Scientist: A tryptophan on a beta strand stands out at this site on a type II toxin-antitoxin system HicA family toxin from Actinomycetes.

The target is: MVTEEPTRSVVRRLRKAGFARISTDGRHSKWAHPSGVWVAVPESHRMISPGVVRKINQTIQLSKDAMS

The starting nanobody, numbered sequentially along its chain, is: EVQLVESGGGLVQAGGSLRLFCAASGFTVSDYAVAWLRQAPGKRREWVATIIFEGFPMYADSVKDRFTISRDNAKNTVSLQMNSLKPEDTAIYFCARSGGSPGSSPATGKRYWGQGTQVTVSS

The predicted pose of the binder on its target:
Amino acid sequence: MVTEEPTRSVVRRLRKAGFARISTDGRHSKWAHPSGVWVAVPESHRMISPGVVRKINQTIQLSKDAMS
Amino acid sequence: EVQLVESGGGLVQAGGSLRLFCAASGFTVSDYAVAWLRQAPGKRREWVATIIFEGFPMYADSVKDRFTISRDNAKNTVSLQMNSLKPEDTAIYFCARSGGSPGSSPATGKRYWGQGTQVTVSS
Repeated sequence: MVTEEPTRSVVRRLRKAGFARISTDGRHSKWAHPSGVWVAVPESHRMISPGVVRKINQTIQLSKDAMS
Repeated sequence: EVQLVESGGGLVQAGGSLRLFCAASGFTVSDYAVAWLRQAPGKRREWVATIIFEGFPMYADSVKDRFTISRDNAKNTVSLQMNSLKPEDTAIYFCARSGGSPGSSPATGKRYWGQGTQVTVSS
């Protein structure tokens, strides 16, 4: 179960997990991990919706699994 | 079938350079993330560099001023230019392709590995 989160918290989690912001289109930024997984983050919003938070957490987990 | 074959390894003096190549078949290198990793005897496998499908390079801190990853789409190869080599760079170097589908948000599925090429840096 996930709740909405501040954008800065989500960004910090991605950086800690080894992701880098590789592009932005003004609405979303693309965050990629060296393993090849990536996720879009709506950084223009102050809060990130629960659905997007869940997808980001799943992608972080996939990055850990892909590196093993 | 997906295959990755590394080449270009060898013995080099400290301060020297080598260029590694990863020849890919069964997929287009520009559609996936392709990474270099290395493993020294008795140590864990260590990430070195990745080039993602958009061509953006990423490097481990230990190599980022000395190594350059690049891609040749016409030859379907990824290469790693290694300059200013140190004895601690001695390892078997592997290339690996990300899992998942081309261009998809988060990649899932099996990652593919080459068999590796030995790099030995002597003092």

Colleague: Every structure and outcome here is computed, not measured. Mutated residues always belong to the binder, and the partners they touch belong to the target.

Scientist: What about phenylalanine in place of Ser105 and leucine in place of Arg111, both in CDR3?

Colleague: Ser105 rests against that tryptophan, Trp38, and Arg111 hydrogen-bonds to the Ala66 backbone. The pair is expected to hurt. No reliable binding arrangement emerges, so the cause stays open.

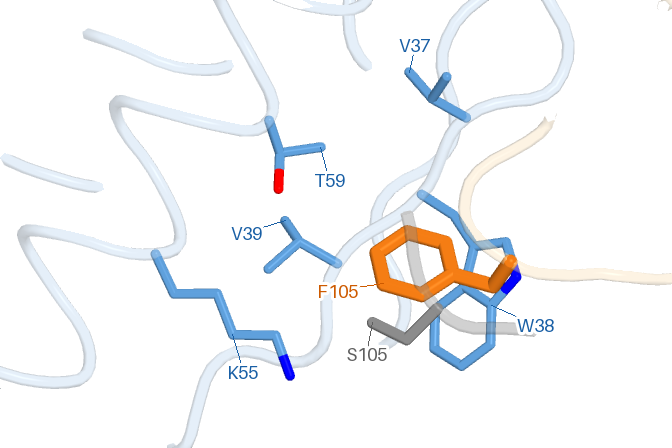
Phenylalanine (orange) in place of Ser105 (gray), with target Trp38, Val39 and Lys55 in blue. Only one of the repeated predictions is pictured each time, with dashes for its possible hydrogen bonds; the discussion ignores those that don't recur across predictions.

Scientist: And threonine in place of Glu54 in CDR2, with proline in place of Ser105?

Colleague: Glu54 forms a salt bridge with Lys30, while Ser105 meets Trp38. Predicted affinity holds steady. Thr54 grazes Ile22 and Pro105 still meets Trp38; binder Pro106 gains Val37 as binder Phe53 loses Trp38. The salt bridge may be dispensable.

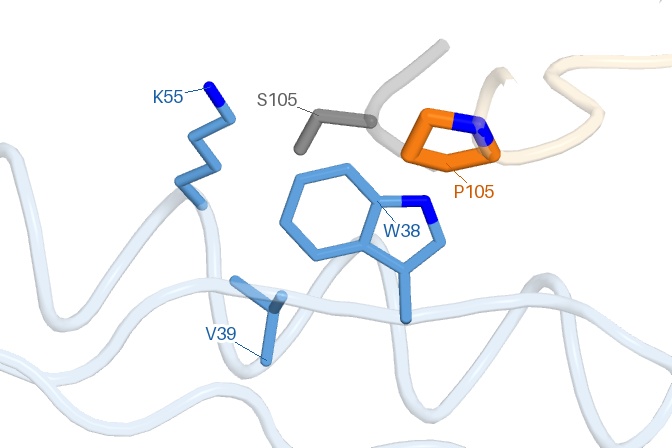
Proline in place of Ser105, with target Trp38, Val39 and Lys55.

Scientist: Asparagine in place of Ile52 in CDR2, and threonine in place of Ser104 in CDR3?

Colleague: Ile52 lies against Ile22, and the Ser104 backbone hydrogen-bonds to Trp38. This is a predicted loss. The complex is uncertain, but a polar amide may suit the hydrophobic Ile22 poorly.

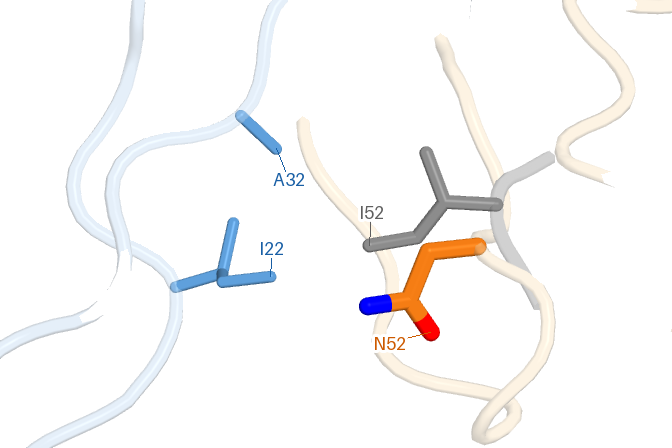
Asparagine in place of Ile52, with target Ile22 and Ala32.

Scientist: How about asparagine in place of Gly103 and tryptophan in place of Arg111?

Colleague: Gly103 skims Trp38, and Arg111 bonds to Ala66. Predicted binding is about the same. Asn103 finds no lasting partner, while Trp111 leans on Ser35. Binder Pro106 gains Val37 and binder Ser105 loses Trp38, so the changes may cancel.

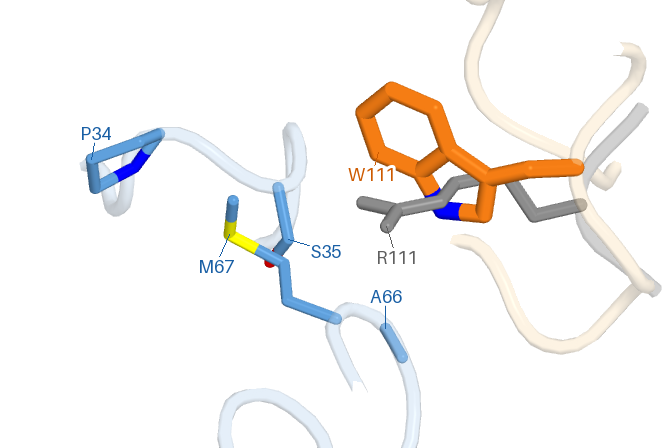
Tryptophan in place of Arg111, with target Ser35, Ala66 and Met67.

Scientist: Arginine in place of Ile52, with aspartate in place of Gly103?

Colleague: The old residues contact Ile22 and, faintly, Trp38. The variant is predicted to impair binding. It has no dependable placement, though putting charges beside nonpolar side chains is plausibly costly.

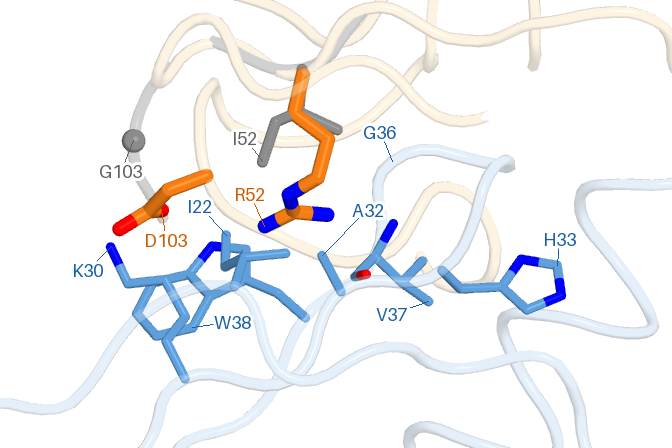
Arginine in place of Ile52 and aspartate in place of Gly103, overlaid on the earlier pose with target Ile22 and Trp38.

Scientist: What of lysine in place of Ala33 in CDR1, with tyrosine in place of Arg111?

Colleague: Ala33 brushes Ser35 and Gly36, and Arg111 reaches the Ala66 backbone. Predicted affinity decreases. The new contacts are unclear, but lysine may need more room than alanine leaves.

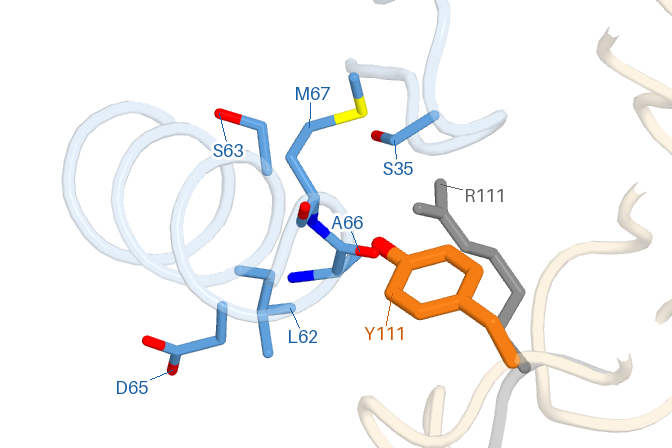
Tyrosine in place of Arg111, overlaid on the earlier pose with target Ser35, Ala66 and Met67.

Scientist: And glutamate in place of Ala33, with phenylalanine in place of Ser104?

Colleague: Ala33 sits by Ser35 and Gly36, and Ser104 bonds through its backbone to Trp38. These mutations are expected to hurt. The geometry is unresolved; either larger side chain could crowd the interface.

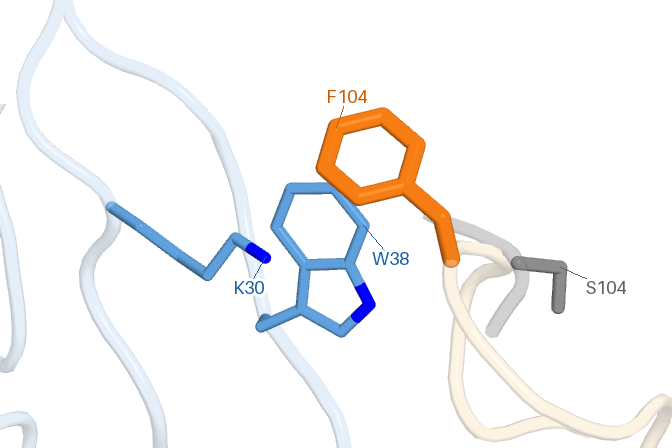
Phenylalanine in place of Ser104, overlaid on the earlier pose with target Lys30 and Trp38.

Scientist: Tyrosine in place of Glu54, and aspartate in place of Arg111?

Colleague: The originals make polar links to Lys30 and Ala66, respectively. The result is a predicted loss, with no trustworthy structure to explain it.

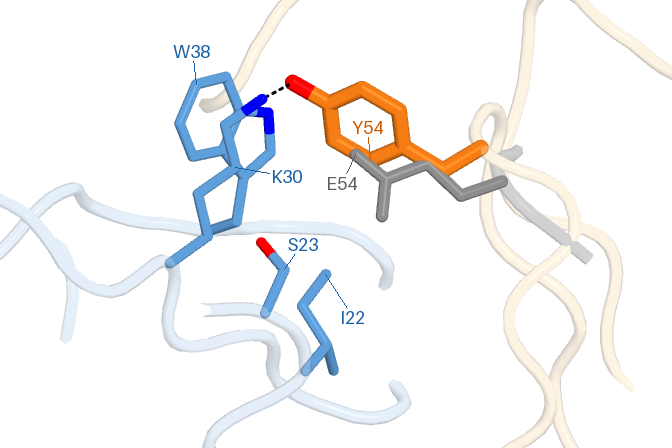
Tyrosine in place of Glu54, with target Ile22, Lys30 and Trp38.

Scientist: What about methionine in place of Ile52 and arginine in place of Pro102?

Colleague: Ile52 touches Ile22, while Pro102 in CDR3 has no stable partner. Predicted affinity increases, and this replaces the start as the best design so far. Met52 spans Ile22, Ala32 and Gly36, whereas Arg102 only grazes Trp38. Flexible, nonpolar methionine may fit this patch better, though neither mutation is isolated.

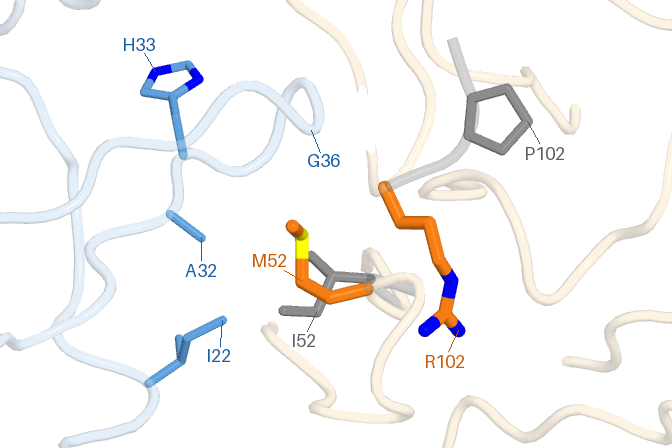
Methionine in place of Ile52 and arginine in place of Pro102, with target Ile22, Ala32 and Gly36.

Scientist: Building on that, phenylalanine in place of Ser101 and tyrosine in place of Arg111?

Colleague: Here Ser101 skims Trp38, and Arg111 only brushes Ser35, Ala66 and Met67. The pair is predicted to impair binding. Tyr111 meets Ala66, but Phe101 lacks a steady partner. Binder Gly103 gains a backbone hydrogen bond to Trp38, which may not offset binder Phe53 losing its contact there.

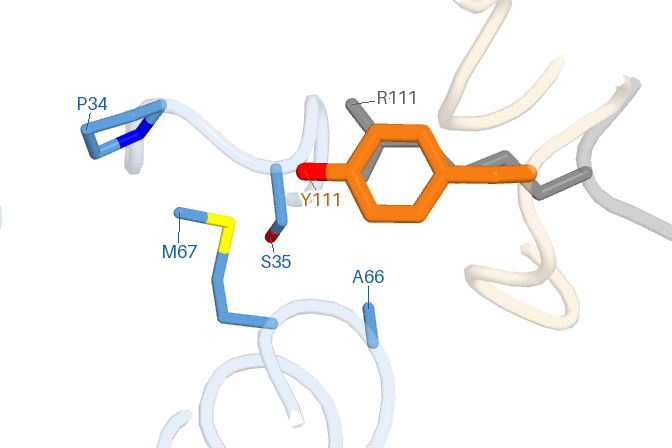
Tyrosine in place of Arg111, with target Ser35, Ala66 and Met67.

Scientist: Serine in place of Ala107, by itself?

Colleague: This CDR3 alanine lightly touches Leu62 on the target's helix. Predicted affinity is essentially unchanged. Serine touches it just as lightly, suggesting either small residue fits.

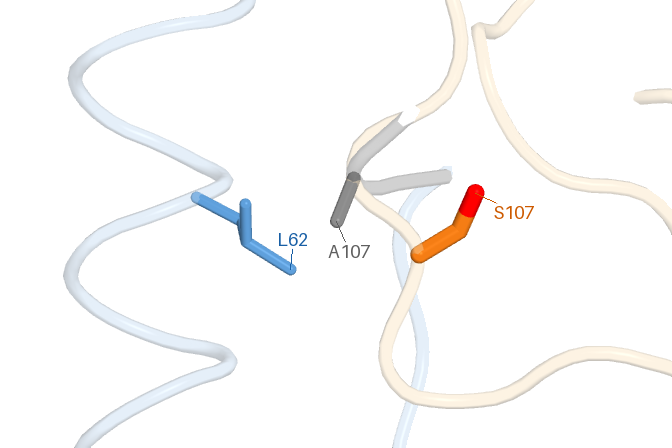
Serine in place of Ala107, with target Leu62.

Scientist: Tyrosine in place of Ala33, with asparagine in place of Met52?

Colleague: Ala33 just reaches Gly36, and Met52 covers Ile22, Ala32 and Gly36. This brings a large predicted loss. No convincing complex forms, but the result fits a preference for a small residue at binder position 33 and a nonpolar one at 52.

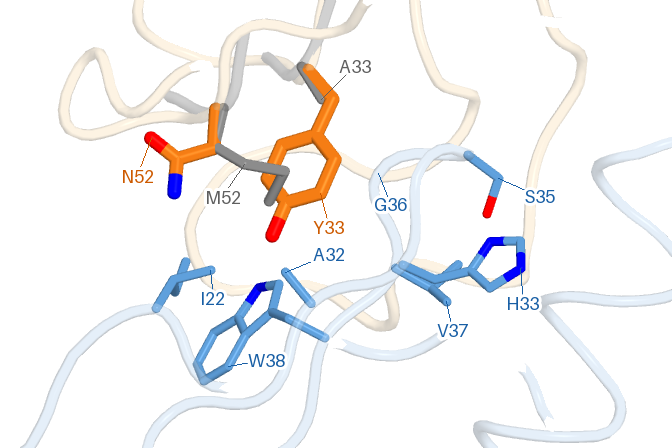
Tyrosine in place of Ala33 and asparagine in place of Met52, overlaid on the earlier pose with target Ile22, Ala32 and Gly36.

Scientist: Within CDR2, tryptophan in place of Thr50 and isoleucine in place of Phe53?

Colleague: Thr50 sits against Pro34 and hydrogen-bonds to its backbone, while Phe53 contacts Trp38. The variant is expected to hurt badly. Its placement is uncertain; tryptophan may be too bulky to keep threonine's bond, and losing the Phe53 ring could also matter.

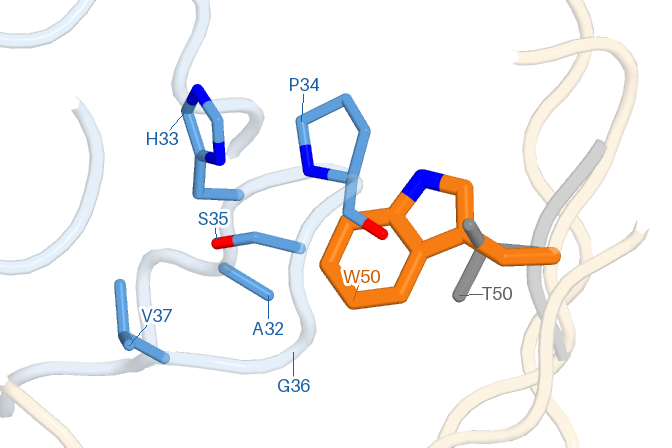
Tryptophan in place of Thr50, overlaid on the earlier pose with target His33, Pro34 and Ser35.

Scientist: How about glycine in place of Glu54 and tryptophan in place of Pro106?

Colleague: Glu54 pairs with Lys30, and Pro106 nestles against Val37 and Leu62. Predicted binding stays level, so neither mutation is kept. Gly54 has no regular contact, Trp106 lies on Lys55 and Leu62, and binder Ser101 gains a backbone hydrogen bond to Trp38. Gains and losses may balance.

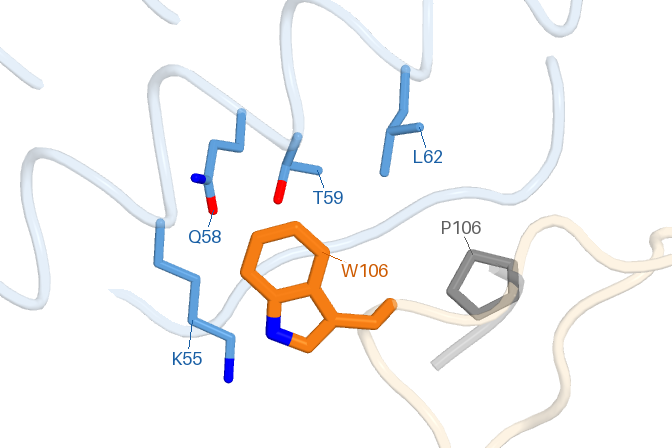
Tryptophan in place of Pro106, with the old binder overlaid on the new pose by target Lys55, Thr59 and Leu62.

Scientist: Arginine in place of Glu54, with phenylalanine in place of Arg111?

Colleague: Glu54 has its Lys30 salt bridge, and Arg111 skims Ser35, Ala66 and Met67. Predicted affinity decreases. Phe111 settles against Ser35 and Met67, but Arg54 brings a positive charge close to Lys30, so repulsion is a likely contributor.

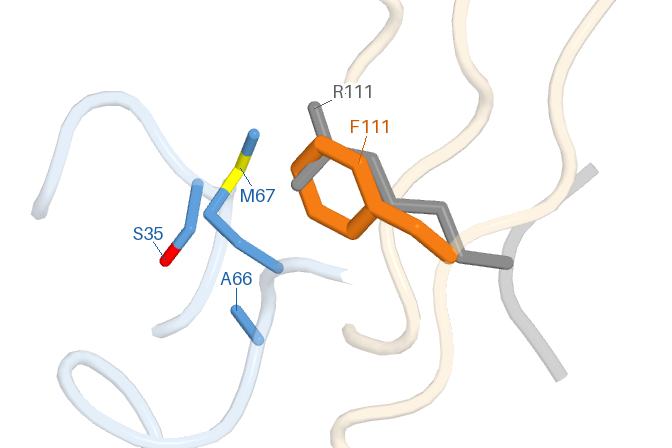
Phenylalanine in place of Arg111, with target Ser35, Ala66 and Met67.

Scientist: And phenylalanine in place of Met58 in CDR2, with tryptophan in place of Arg111?

Colleague: Met58 contacts His33 and Pro34, while Arg111 has those same faint contacts. This is a predicted gain, and both mutations enter the best design so far. Phe58 keeps methionine's partners and adds Ala20 and Ala32; Trp111 rests on Ser35. Binder Phe53 gains Lys30, binder Phe56 gains Ala20, and the binder's Ser101 backbone bonds to Trp38. The broader reach of Phe58 may explain it, though the two effects cannot be separated.

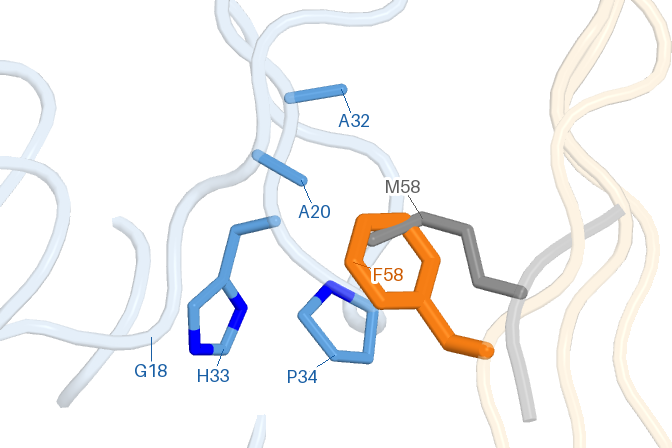
Phenylalanine in place of Met58, with target Ala20, Ala32, His33 and Pro34.

Scientist: Isoleucine in place of Glu54, alone?

Colleague: Glu54 now touches Ile22 besides pairing with Lys30. The mutation is predicted to improve binding and joins the best design so far. Ile54 keeps Ile22 without the salt bridge. Binder Phe58 gains Ile22, binder Pro106 gains Thr59, and binder Ser98 hydrogen-bonds to the Ser35 backbone. A branched, nonpolar neighbour for Ile22 seems worth more than the charge pair.

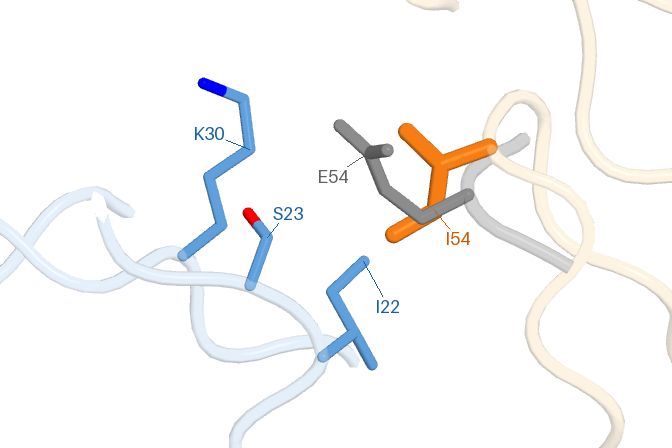
Isoleucine in place of Glu54, with target Ile22, Ser23 and Lys30.

Scientist: What of tyrosine in place of Phe58 and phenylalanine in place of Trp111?

Colleague: Phe58 covers Ala20, Ile22, Ala32, His33 and Pro34, while Trp111 meets Ser35 and Met67. Predicted affinity decreases sharply. Tyr58 retains only Ala20 and Pro34, Phe111 only Ser35, and binder Ser98 and Ser104 lose their hydrogen bonds. The added hydroxyl may fit this largely nonpolar patch poorly, though the smaller ring at 111 could contribute.

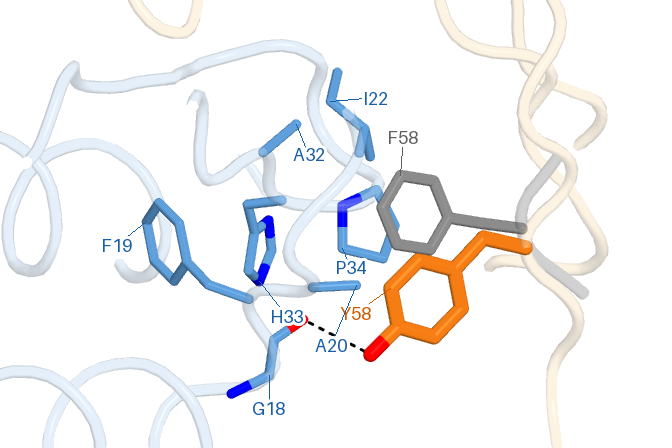
Tyrosine in place of Phe58, with target Ala20, Ile22, Ala32 and Pro34.

Scientist: Proline in place of both Ser101 and Ser105?

Colleague: The Ser101 backbone bonds to Trp38. Ser105 lies against Trp38, hydrogen-bonds to that residue's backbone, and bonds through its own backbone to Lys55. The predicted loss is large. Pro101 has no lasting contact, and Pro105 merely brushes Trp38 and Lys55. Binder Phe58, Ser98 and Pro106 lose Ile22, Ser35 and Lys55, respectively. Proline is rigid and cannot donate hydrogen bonds, so it probably disrupts this network. The earlier neutral variant with Pro105 comes from a design with fewer such bonds to lose.

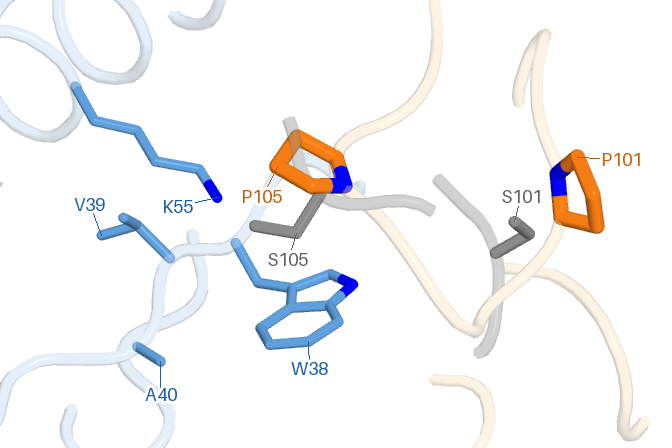
Proline in place of Ser101 and Ser105, with target Trp38, Val39 and Lys55.

Scientist: Which design ranks highest overall?

Colleague: The one carrying Met52, Ile54, Phe58, Arg102 and Trp111, with a large predicted gain over the start. Its confidently modelled complex uses this binder: EVQLVESGGGLVQAGGSLRLFCAASGFTVSDYAVAWLRQAPGKRREWVATIMFIGFPFYADSVKDRFTISRDNAKNTVSLQMNSLKPEDTAIYFCARSGGSRGSSPATGKWYWGQGTQVTVSS

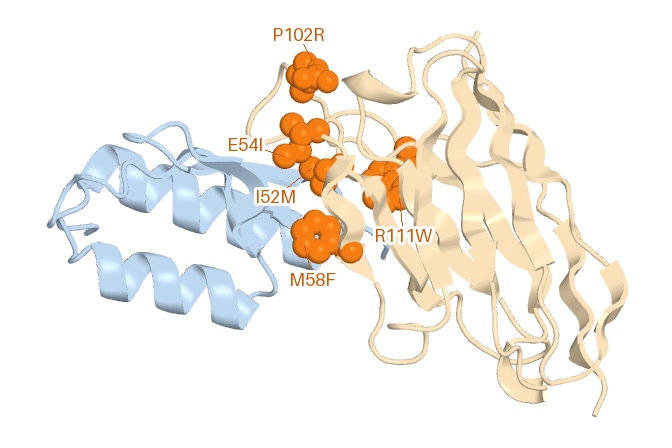
The whole final complex, with the target pale blue, the binder pale orange and side chains that differ from the start as orange spheres.

Scientist: So what does this target want from a binder?

Colleague: The predictions favor a nonpolar CDR2 face, with Met52, Ile54, Phe56 and Phe58 covering the strand surface around target Ala20, Ile22 and Ala32, and Phe53 against target Trp38. Binder Thr50 supplies a compact hydrogen-bonding side chain at target Pro34, while framework Trp47 and CDR3 Trp111 lay large rings against the target's loops. In CDR3, Ser98 bonds to target Ser35; Ser101, Ser104 and Ser105 bond to target Trp38; and Pro106 and Thr108 meet the helix.

They disfavor bulk at binder positions 33 and 50, polar or charged residues at 52, positive charge at 54, tyrosine at 58, and prolines at 101 and 105 together. Those cautions all come from paired mutations; only Ile54 has a predicted gain shown on its own.